The binder covers a surface where a helical stretch of the target lies alongside several strands, presenting charged side chains among aromatic and aliphatic ones. The target is an ABM domain-containing protein from a Chloroflexota bacterium.

Target sequence: MYIVIRSYDLIPGTREEFIQRVQERLVPLLNHVPGFRAFTLMEAGDNNVTFISTFNKFADAKASARLTQEWHTEHLNVFIQEYTRIAAGEVRVQQAWGVV

The starting design is a 94-residue minibinder that meets this surface mainly with its second and third helices.

Starting sequence: SEEEEEEEEAEEEVAEAFEEAGELDPDGEEIVKLAVGILRVFKRRAKRASPEGRARLARQLRADLRDVFVVYKIDDPDLFDRALSVLERRLRRR

Predicted structure:
Amino acid sequence: MYIVIRSYDLIPGTREEFIQRVQERLVPLLNHVPGFRAFTLMEAGDNNVTFISTFNKFADAKASARLTQEWHTEHLNVFIQEYTRIAAGEVRVQQAWGVV
Amino acid sequence: SEEEEEEEEAEEEVAEAFEEAGELDPDGEEIVKLAVGILRVFKRRAKRASPEGRARLARQLRADLRDVFVVYKIDDPDLFDRALSVLERRLRRR
């Protein structure tokens, strides 16, 4: 299992439009990515958001980049004032509670 | 078309940087294509950008290229700088 974490500072006043575009356009695109498992967007500050994308394997995360990078650059990057962090790696420990 | 030729030239320059670094394996070939896709979007935007907008575009281009390197787990700062230099030169050409 492989996770990619991306955090962004957004241009002030654009947070709701950014979230709406992610929900309406990016999420459906990701559902077509083979091996895509989960996507979470969280608010992490006044104009900061964090994406967490989960994939079955490293190869699936690379396939996601091939399918979505140009779209991300075209349609989401316009809201981003600054990238604050990106991290990617294998999951070594995972625990979940509740129905799956 | 003229745009396709410019993209092929950019692709060849980035690929040469990867080849010289010993990173032009299948993953490197994918990154080269992603870098060209990033450049394509930013060239289109640069045509309409103000001076302040151009500074933002340069930061965003660097960040998108960094994102690709991190996702593919390429930890080669010299290769990143060379690839970035190719994209930045090509972005300035109008």
């Amino acid at each position: 299992m492989y996770i990619v974490i991306r955090s962004y500072d957004l241009i002030p006043g654009t947070r709701e439009e950014f979230i709406q575009r992610v929900q309406e356009r990016l999420v459906p695109l990701l559902n077509h990515v083979p091996g895509f498992r989960a996507f979470t967007l969280m608010e992490a500050g006044d104009n900061n958001v964090t994406f967490i994308s989960t994939f079955n394997k490293f190869a699936d995360a690379k396939a996601s980049a091939r399918l979505t990078q140009e779209w991300h650059t075209e349609h989401l990057n316009v809201f981003i004032q600054e990238y604050t962090r990106i991290a990617a790696g294998e999951v070594r420990v995972q625990q979940a509670w509740g129905v799956v | 078309s003229e745009e396709e030729e410019e993209e092929e030239e950019a692709e060849e320059e980035v690929a040469e940087a990867f080849e010289e670094a010993g990173e032009l394996d299948p993953d490197g070939e994918e990154i080269v294509k992603l870098a060209v896709g990033i450049l394509r979007v930013f060239k289109r935007r640069a045509k309409r950008a103000s001076p302040e907008g151009r500074a933002r575009l340069a930061r965003q281009l660097r960040a998108d290229l960094r994102d690709v390197f991190v996702v593919y787990k390429i930890d080669d700062p010299d290769l990143f700088d060379r690839a970035l230099s190719v994209l930045e030169r090509r972005l300035r050409r109008r």

All structures and outcomes here are computed predictions rather than measurements, and real binding may differ. Each trial edits the best design so far, called the parent. Target residues are always labelled as such; all others belong to the binder.

## Trial 1

Problem: How is binding affected by Q60L and D67S?

Solution: Positively, by prediction, and this design becomes the parent. On helix 3, Q60 hydrogen-bonds to target N77 and I80, whereas leucine rests against both and reaches target Y83. S67 replaces a salt bridge to target R6 with a hydrogen bond, while R56 and R59 gain hydrogen bonds to the target backbone. Covering nonpolar surface with leucine may help, though neither edit is tested alone.

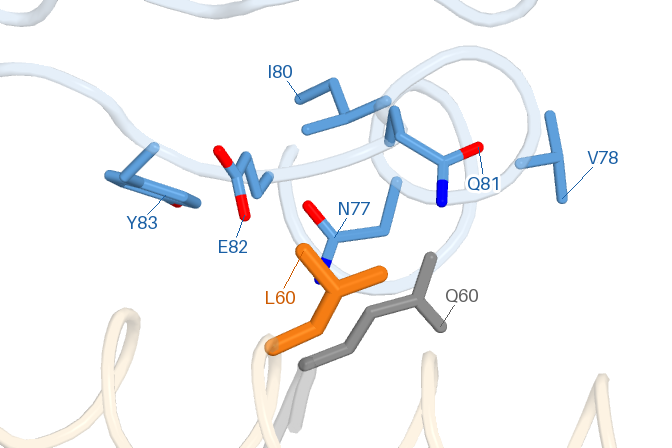
Q60L near target N77, I80 and Y83, with the old side chain gray, the new one orange and target residues blue. In every panel, a dashed line is a polar contact in that particular model; some don't hold up in repeat predictions, and the text doesn't count them.

## Trial 2

Problem: I'm deciding whether to order the E30K, Y72G variant. Does it bind better or worse than the parent?

Solution: Far worse; predicted binding drops sharply. On helix 2, E30 pairs with target R66, while the like-charged lysine finds no lasting contact. On helix 3, glycine removes the ring lying against target K62 and may also loosen the helix. Either loss could matter.

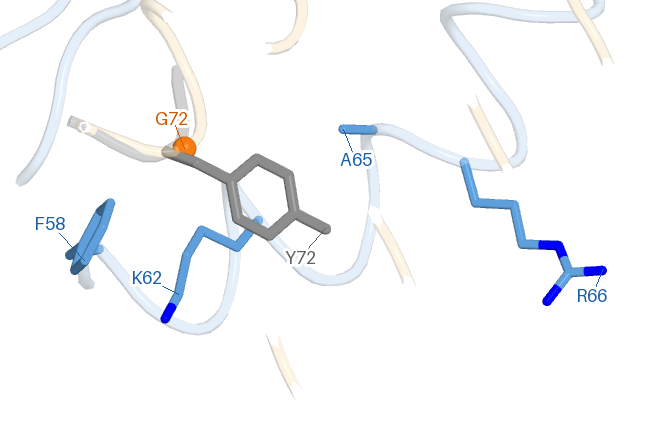
Y72G beside target F58 and K62.

## Trial 3

Problem: Would I31V, S50D and R90Y compromise the binder's hold on the target?

Solution: Unlikely; the modelled hold stays about the same, and the parent is kept. These positions, in helix 2, a loop and helix 4 respectively, have no lasting contact with the target before or after, which probably explains the tolerance.

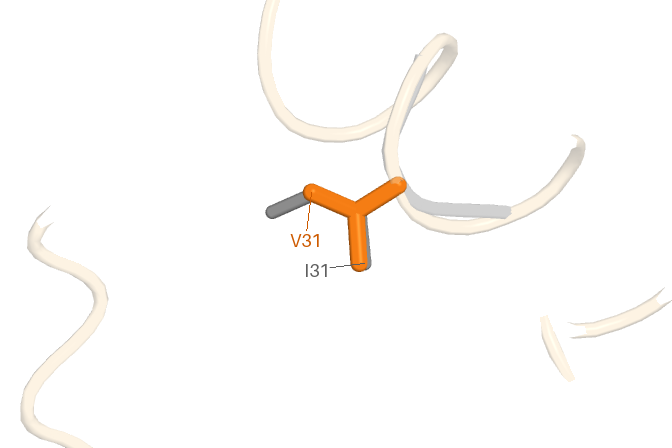
I31V, with no target residue near enough to draw.

## Trial 4

Problem: What do A63R and K73E do to binding?

Solution: They are predicted to weaken it greatly. R63 on helix 3 gains a salt bridge to target E82, but loop position 73 loses one to target E90, despite a new hydrogen bond to target Y2. R59, L60 and R66 also lose contacts. Repulsion between glutamates and crowding by the arginine are both possible causes.

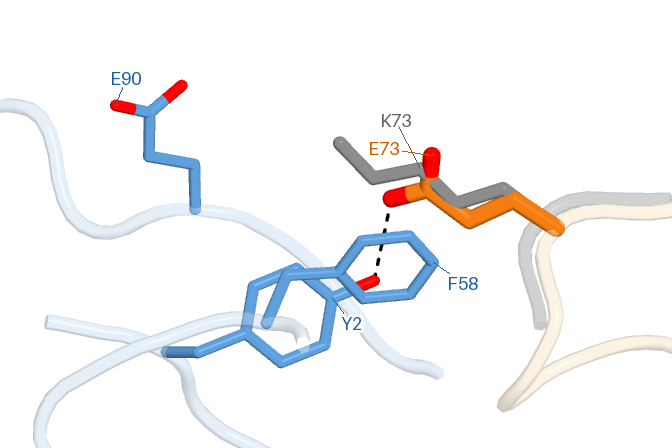
K73E among target Y2, F58 and E90.

## Trial 5

Problem: Does a variant with P26E and F42L bind better or worse than the parent?

Solution: Better; computed binding improves, and both helix 2 edits carry forward. Position 26 makes no consistent target contact either way, and leucine sits against target T73 as phenylalanine does. The contacts do not explain the gain.

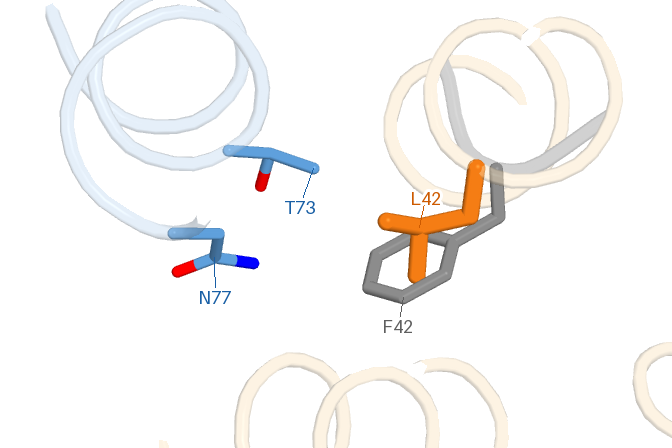
F42L beside target T73 and N77.

## Trial 6

Problem: Are E30D, G37Q and R45H likely to loosen the binder's hold?

Solution: No; the predicted hold is much the same, so the parent stays. Along helix 2, D30 preserves the salt bridge to target R66, and H45 still hydrogen-bonds to target E74. Q37 settles against target E70 as V41 loses that contact, so the same partners remain engaged.

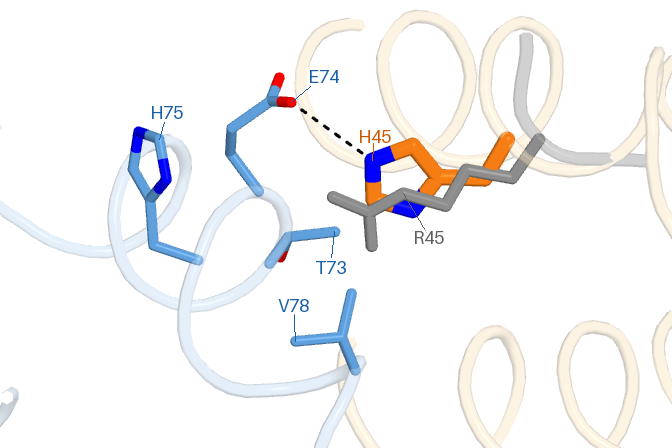
R45H near target T73, E74, H75 and V78.

## Trial 7

Problem: How do R56L and V71L affect binding?

Solution: Negatively, in the prediction. Both sit on helix 3. L56 touches target Q81, but its side chain cannot donate arginine's hydrogen bonds to the backbone of target N77 and I80. L71 keeps its backbone bond to target Y2 while shifting from target A61 to K62 and A65. R45, R59 and S67 also lose hydrogen bonds, suggesting that the new packing does not repay the polar losses.

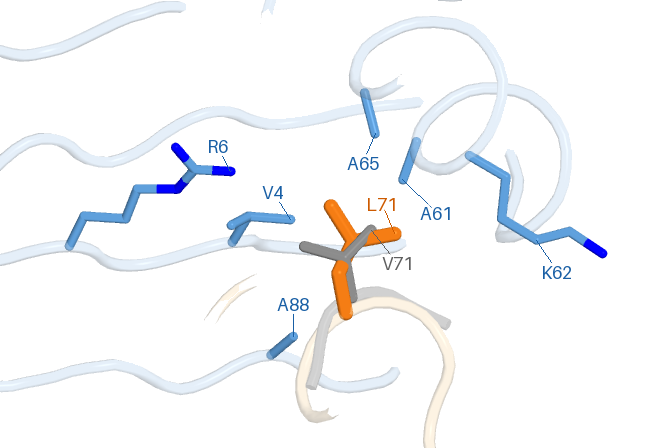
V71L among target V4, A61, K62 and A65.

## Trial 8

Problem: I'm considering the D27N, L60V variant. Is it a stronger or weaker binder than the parent?

Solution: Weaker; binding is expected to drop. On helix 2, neutral N27 makes a hydrogen bond to target K62 in place of a salt bridge. The shorter V60 touches target N77 but no longer reaches target I80 or Y83. Lost charge and lost reach may both contribute.

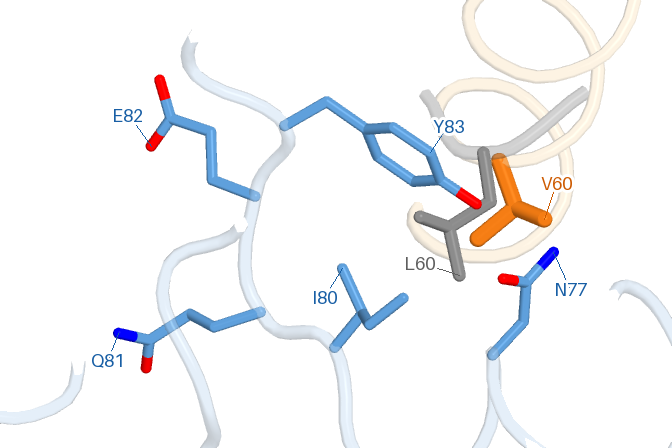
L60V facing target N77, I80 and Y83.

## Trial 9

Problem: Would E30D, R45H and E88A compromise the hold?

Solution: Probably not; the computed hold hardly changes, and the parent remains. D30 and H45 again maintain contact with target R66 and E74, and position 88 on helix 4 has no regular target partner to lose.

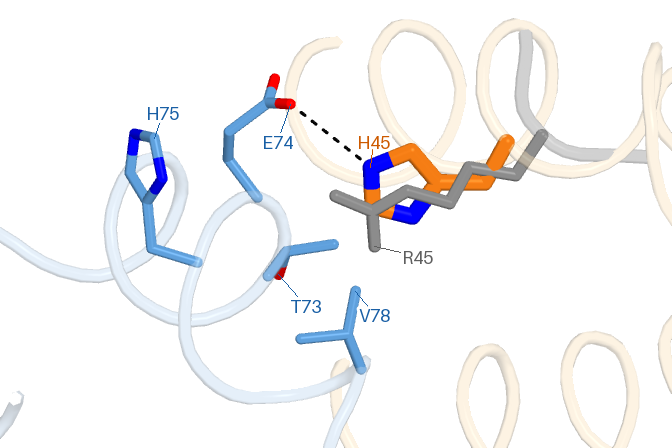
R45H alongside target E74 and H75.

## Trial 10

Problem: How does binding respond to V41L and R56E?

Solution: It is predicted to weaken. On helix 2, L41 covers target E70, T73 and E74, as valine does. E56 cannot donate hydrogen bonds to the target backbone and only grazes target I11 and I80. The links from R44 to target E74 and from R59 to target Q81 also disappear. These polar losses offer a plausible explanation, though either edit may contribute.

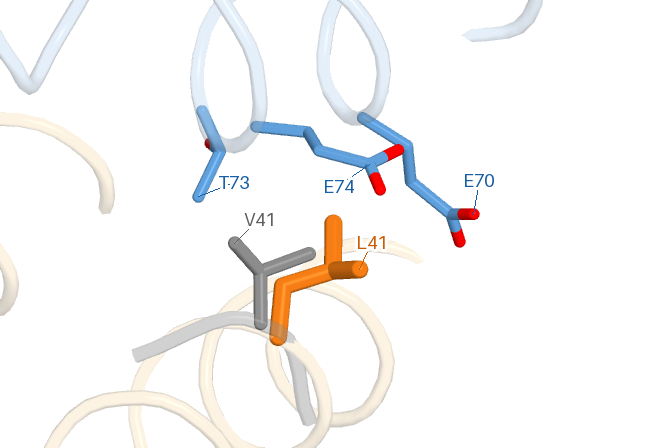
V41L against target E70, T73 and E74.

## Trial 11

Problem: If I order the E30D, I38T, K73V variant, should I expect better or worse binding?

Solution: Much worse, according to the prediction. D30 keeps its salt bridge, but T38 on helix 2 gives up most of isoleucine's contact with target Q69. V73 retains target F58 and loses target Y2. Since E30D is tolerated in earlier combinations, suspicion falls on the other two edits.

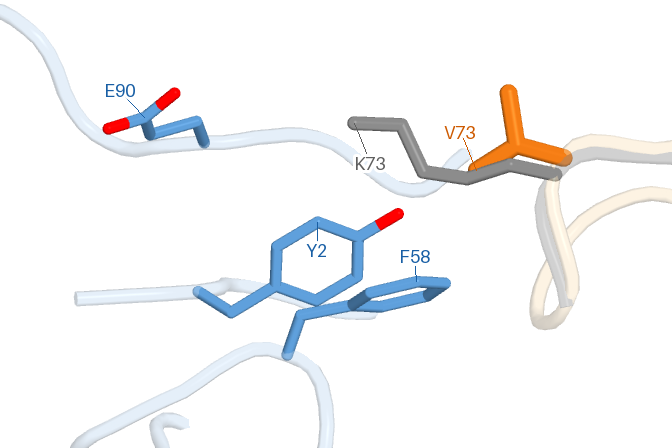
K73V near target Y2, F58 and E90.

## Trial 12

Problem: Are D27G and K73F likely to compromise the hold?

Solution: Yes; the predicted hold is far weaker. In the parent, D27 pairs with target K62, and K73 lies against target Y2 and F58. Glycine cannot form that salt bridge, but the variant cannot be placed reliably on the target, so its contacts are unknown.

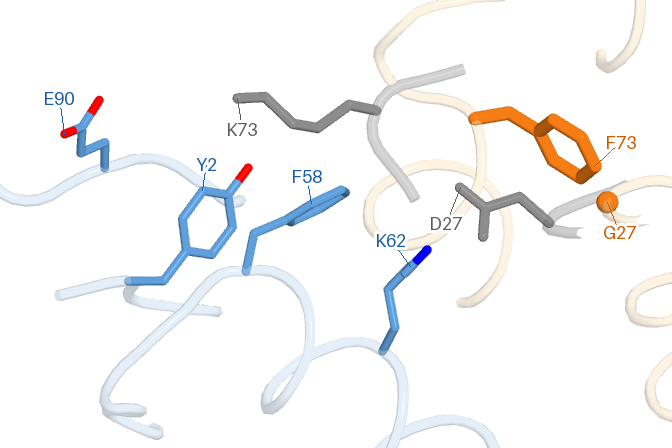
K73F and D27G with target Y2, F58, K62 and E90.

## Trial 13

Problem: How is binding affected by R40Y and K73L?

Solution: Negatively, as modelled. Leucine preserves the contacts with target Y2 and F58. On helix 2, however, Y40 loses arginine's salbridge partner, target E70, and V41 loses touch with the same residue. That uncoupling is a plausible cause, although K73L cannot be cleared.

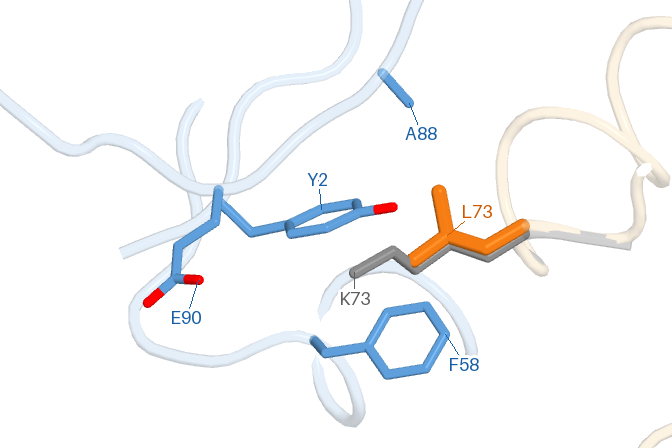
K73L beside target Y2, F58, A88 and E90.

## Trial 14

Problem: I'm weighing a variant with A63G, R66K and V71T. Does it bind better or worse than the parent?

Solution: Better; predicted binding improves, and these helix 3 edits join the parent. G63 only brushes target Y83, which gains contact with S67 and loses it with L60. K66 stays against target I86. T71 keeps its backbone bond to target Y2 and its contact with target A61, but leaves target V4. R59 gains a salt bridge to target E82, while S67 loses its bond to target R6. The helix may sit more favorably, but no single edit can be credited.

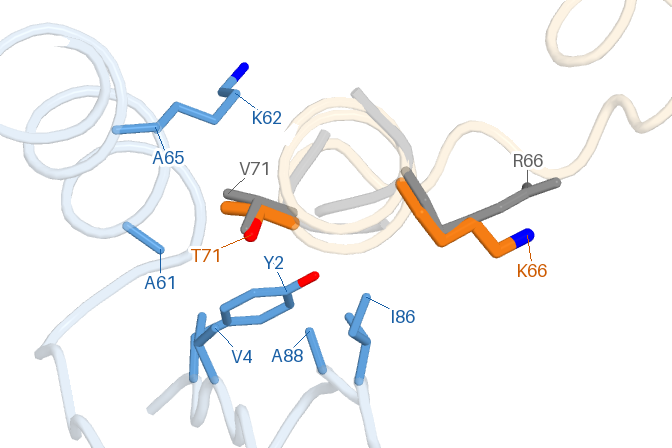
V71T and R66K with target Y2, V4, A61 and I86.

## Trial 15

Problem: Would E30D, R45H and A55R weaken the hold?

Solution: Unlikely; the expected hold is about equal, and the parent is kept. D30 still pairs with target R66. H45 gives up a salt bridge to target E74 but hydrogen-bonds and nestles against it, which may compensate. Position 55 on helix 3 engages the target in neither form.

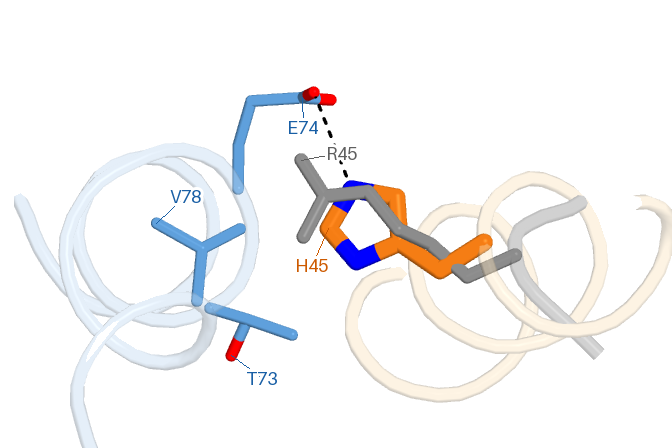
R45H near target T73, E74 and V78.

## Trial 16

Problem: What effect do E7T and K73G have on binding?

Solution: Hardly any is predicted, so the parent stays. Position 7 on helix 1 has no lasting target contact. G73 loses the salt bridge to target E90 and scarcely reaches target Y2 and F58. Lysine therefore looks dispensable in this parent. Earlier setbacks involving position 73 may reflect the accompanying edits, the particular replacements or the different parents.

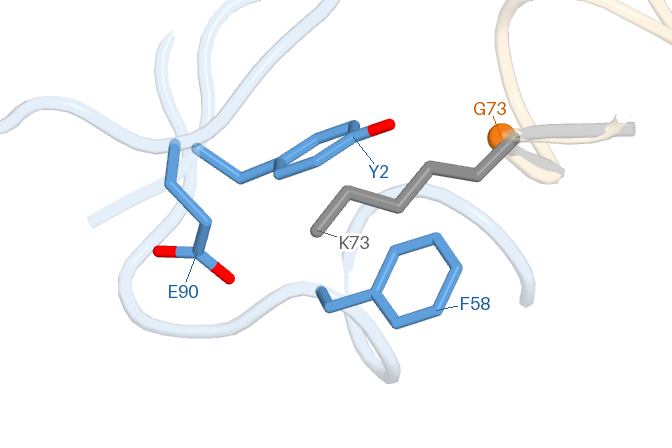
K73G beside target Y2, F58 and E90.

## Trial 17

Problem: Would an E30D, K33E, R45H variant bind better or worse than the parent?

Solution: Neither; computed binding is about the same, and the edits are not kept. D30 and H45 hold on to target R66 and E74 respectively. The charge reversal on helix 2 probably matters little because position 33 has no consistent target partner.

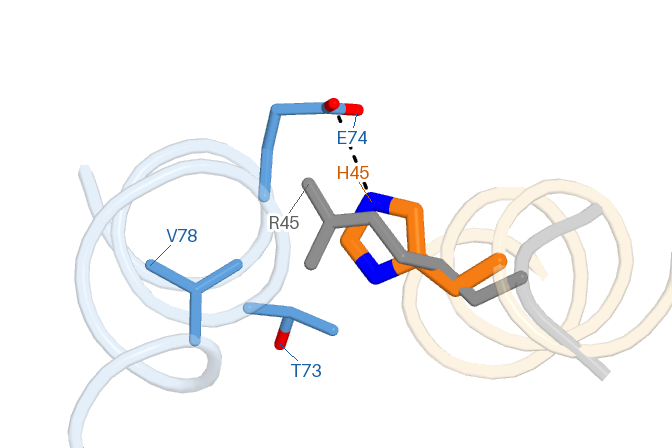
R45H with target T73, E74 and V78.

## Trial 18

Problem: Would E30W, L42Y and R59E compromise the hold?

Solution: Yes, the modelled hold weakens. W30 lies against target R66 without a salt bridge, and E59 loses arginine's links to target Q81 and E82, perhaps repelled by the latter. Y42 keeps touching target T73 and adds a hydrogen bond to target N77, but this evidently does not rescue the combination.

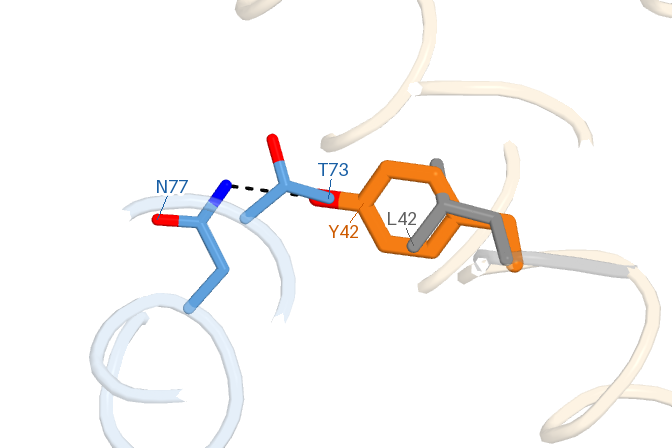
L42Y beside target T73 and N77.

## What this target wants

The best design comes from trial 14 and is predicted to bind far better than the start. It carries P26E, F42L, Q60L, A63G, R66K, D67S and V71T.

Final sequence: SEEEEEEEEAEEEVAEAFEEAGELDEDGEEIVKLAVGILRVLKRRAKRASPEGRARLARLLRGDLKSVFVTYKIDDPDLFDRALSVLERRLRRR

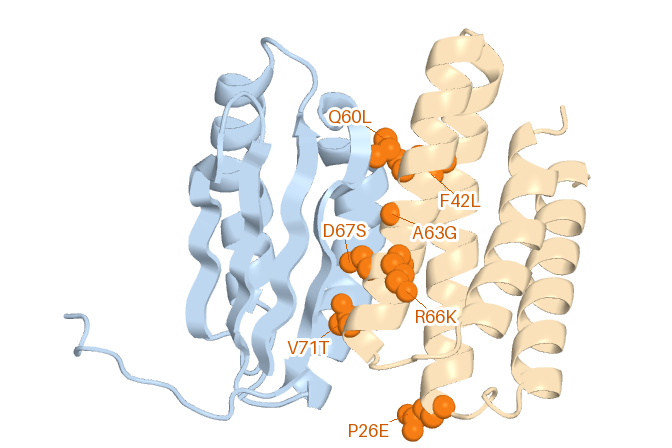
The final complex, with the target pale blue, the binder pale orange and side chains that differ from the start as orange spheres.

Because edits come in groups, preferences at single positions are inferences. Along helix 2, the predictions favor complementary charges: acids at 27 and 30 for target K62 and R66, and arginines at 40 and 44 for target E70 and E74. Position 30 accepts either acid, and 45 accepts arginine or histidine. Aliphatic side chains at 34, 38, 41 and 42 cover the target's helical surface.

Along helix 3, they favor arginines at 56 and 59 to bond with the target backbone, leucine at 60 to reach target I80, and small residues at 63 and 67. The best design also keeps D64 hydrogen-bonded to target T73, N77 and Y83, V70 against the target strand, a compact T71 with its backbone bonded to target Y2, and Y72 against target K62. Position 73 accepts lysine or glycine in that design.

The predictions disfavor combinations that remove or reverse the charges at 27, 30, 40, 56 or 59, or that shrink the side chains at 38, 60 or 72. Acidic or hydrophobic replacements at 73 appear only in variants predicted to bind worse, so they deserve caution.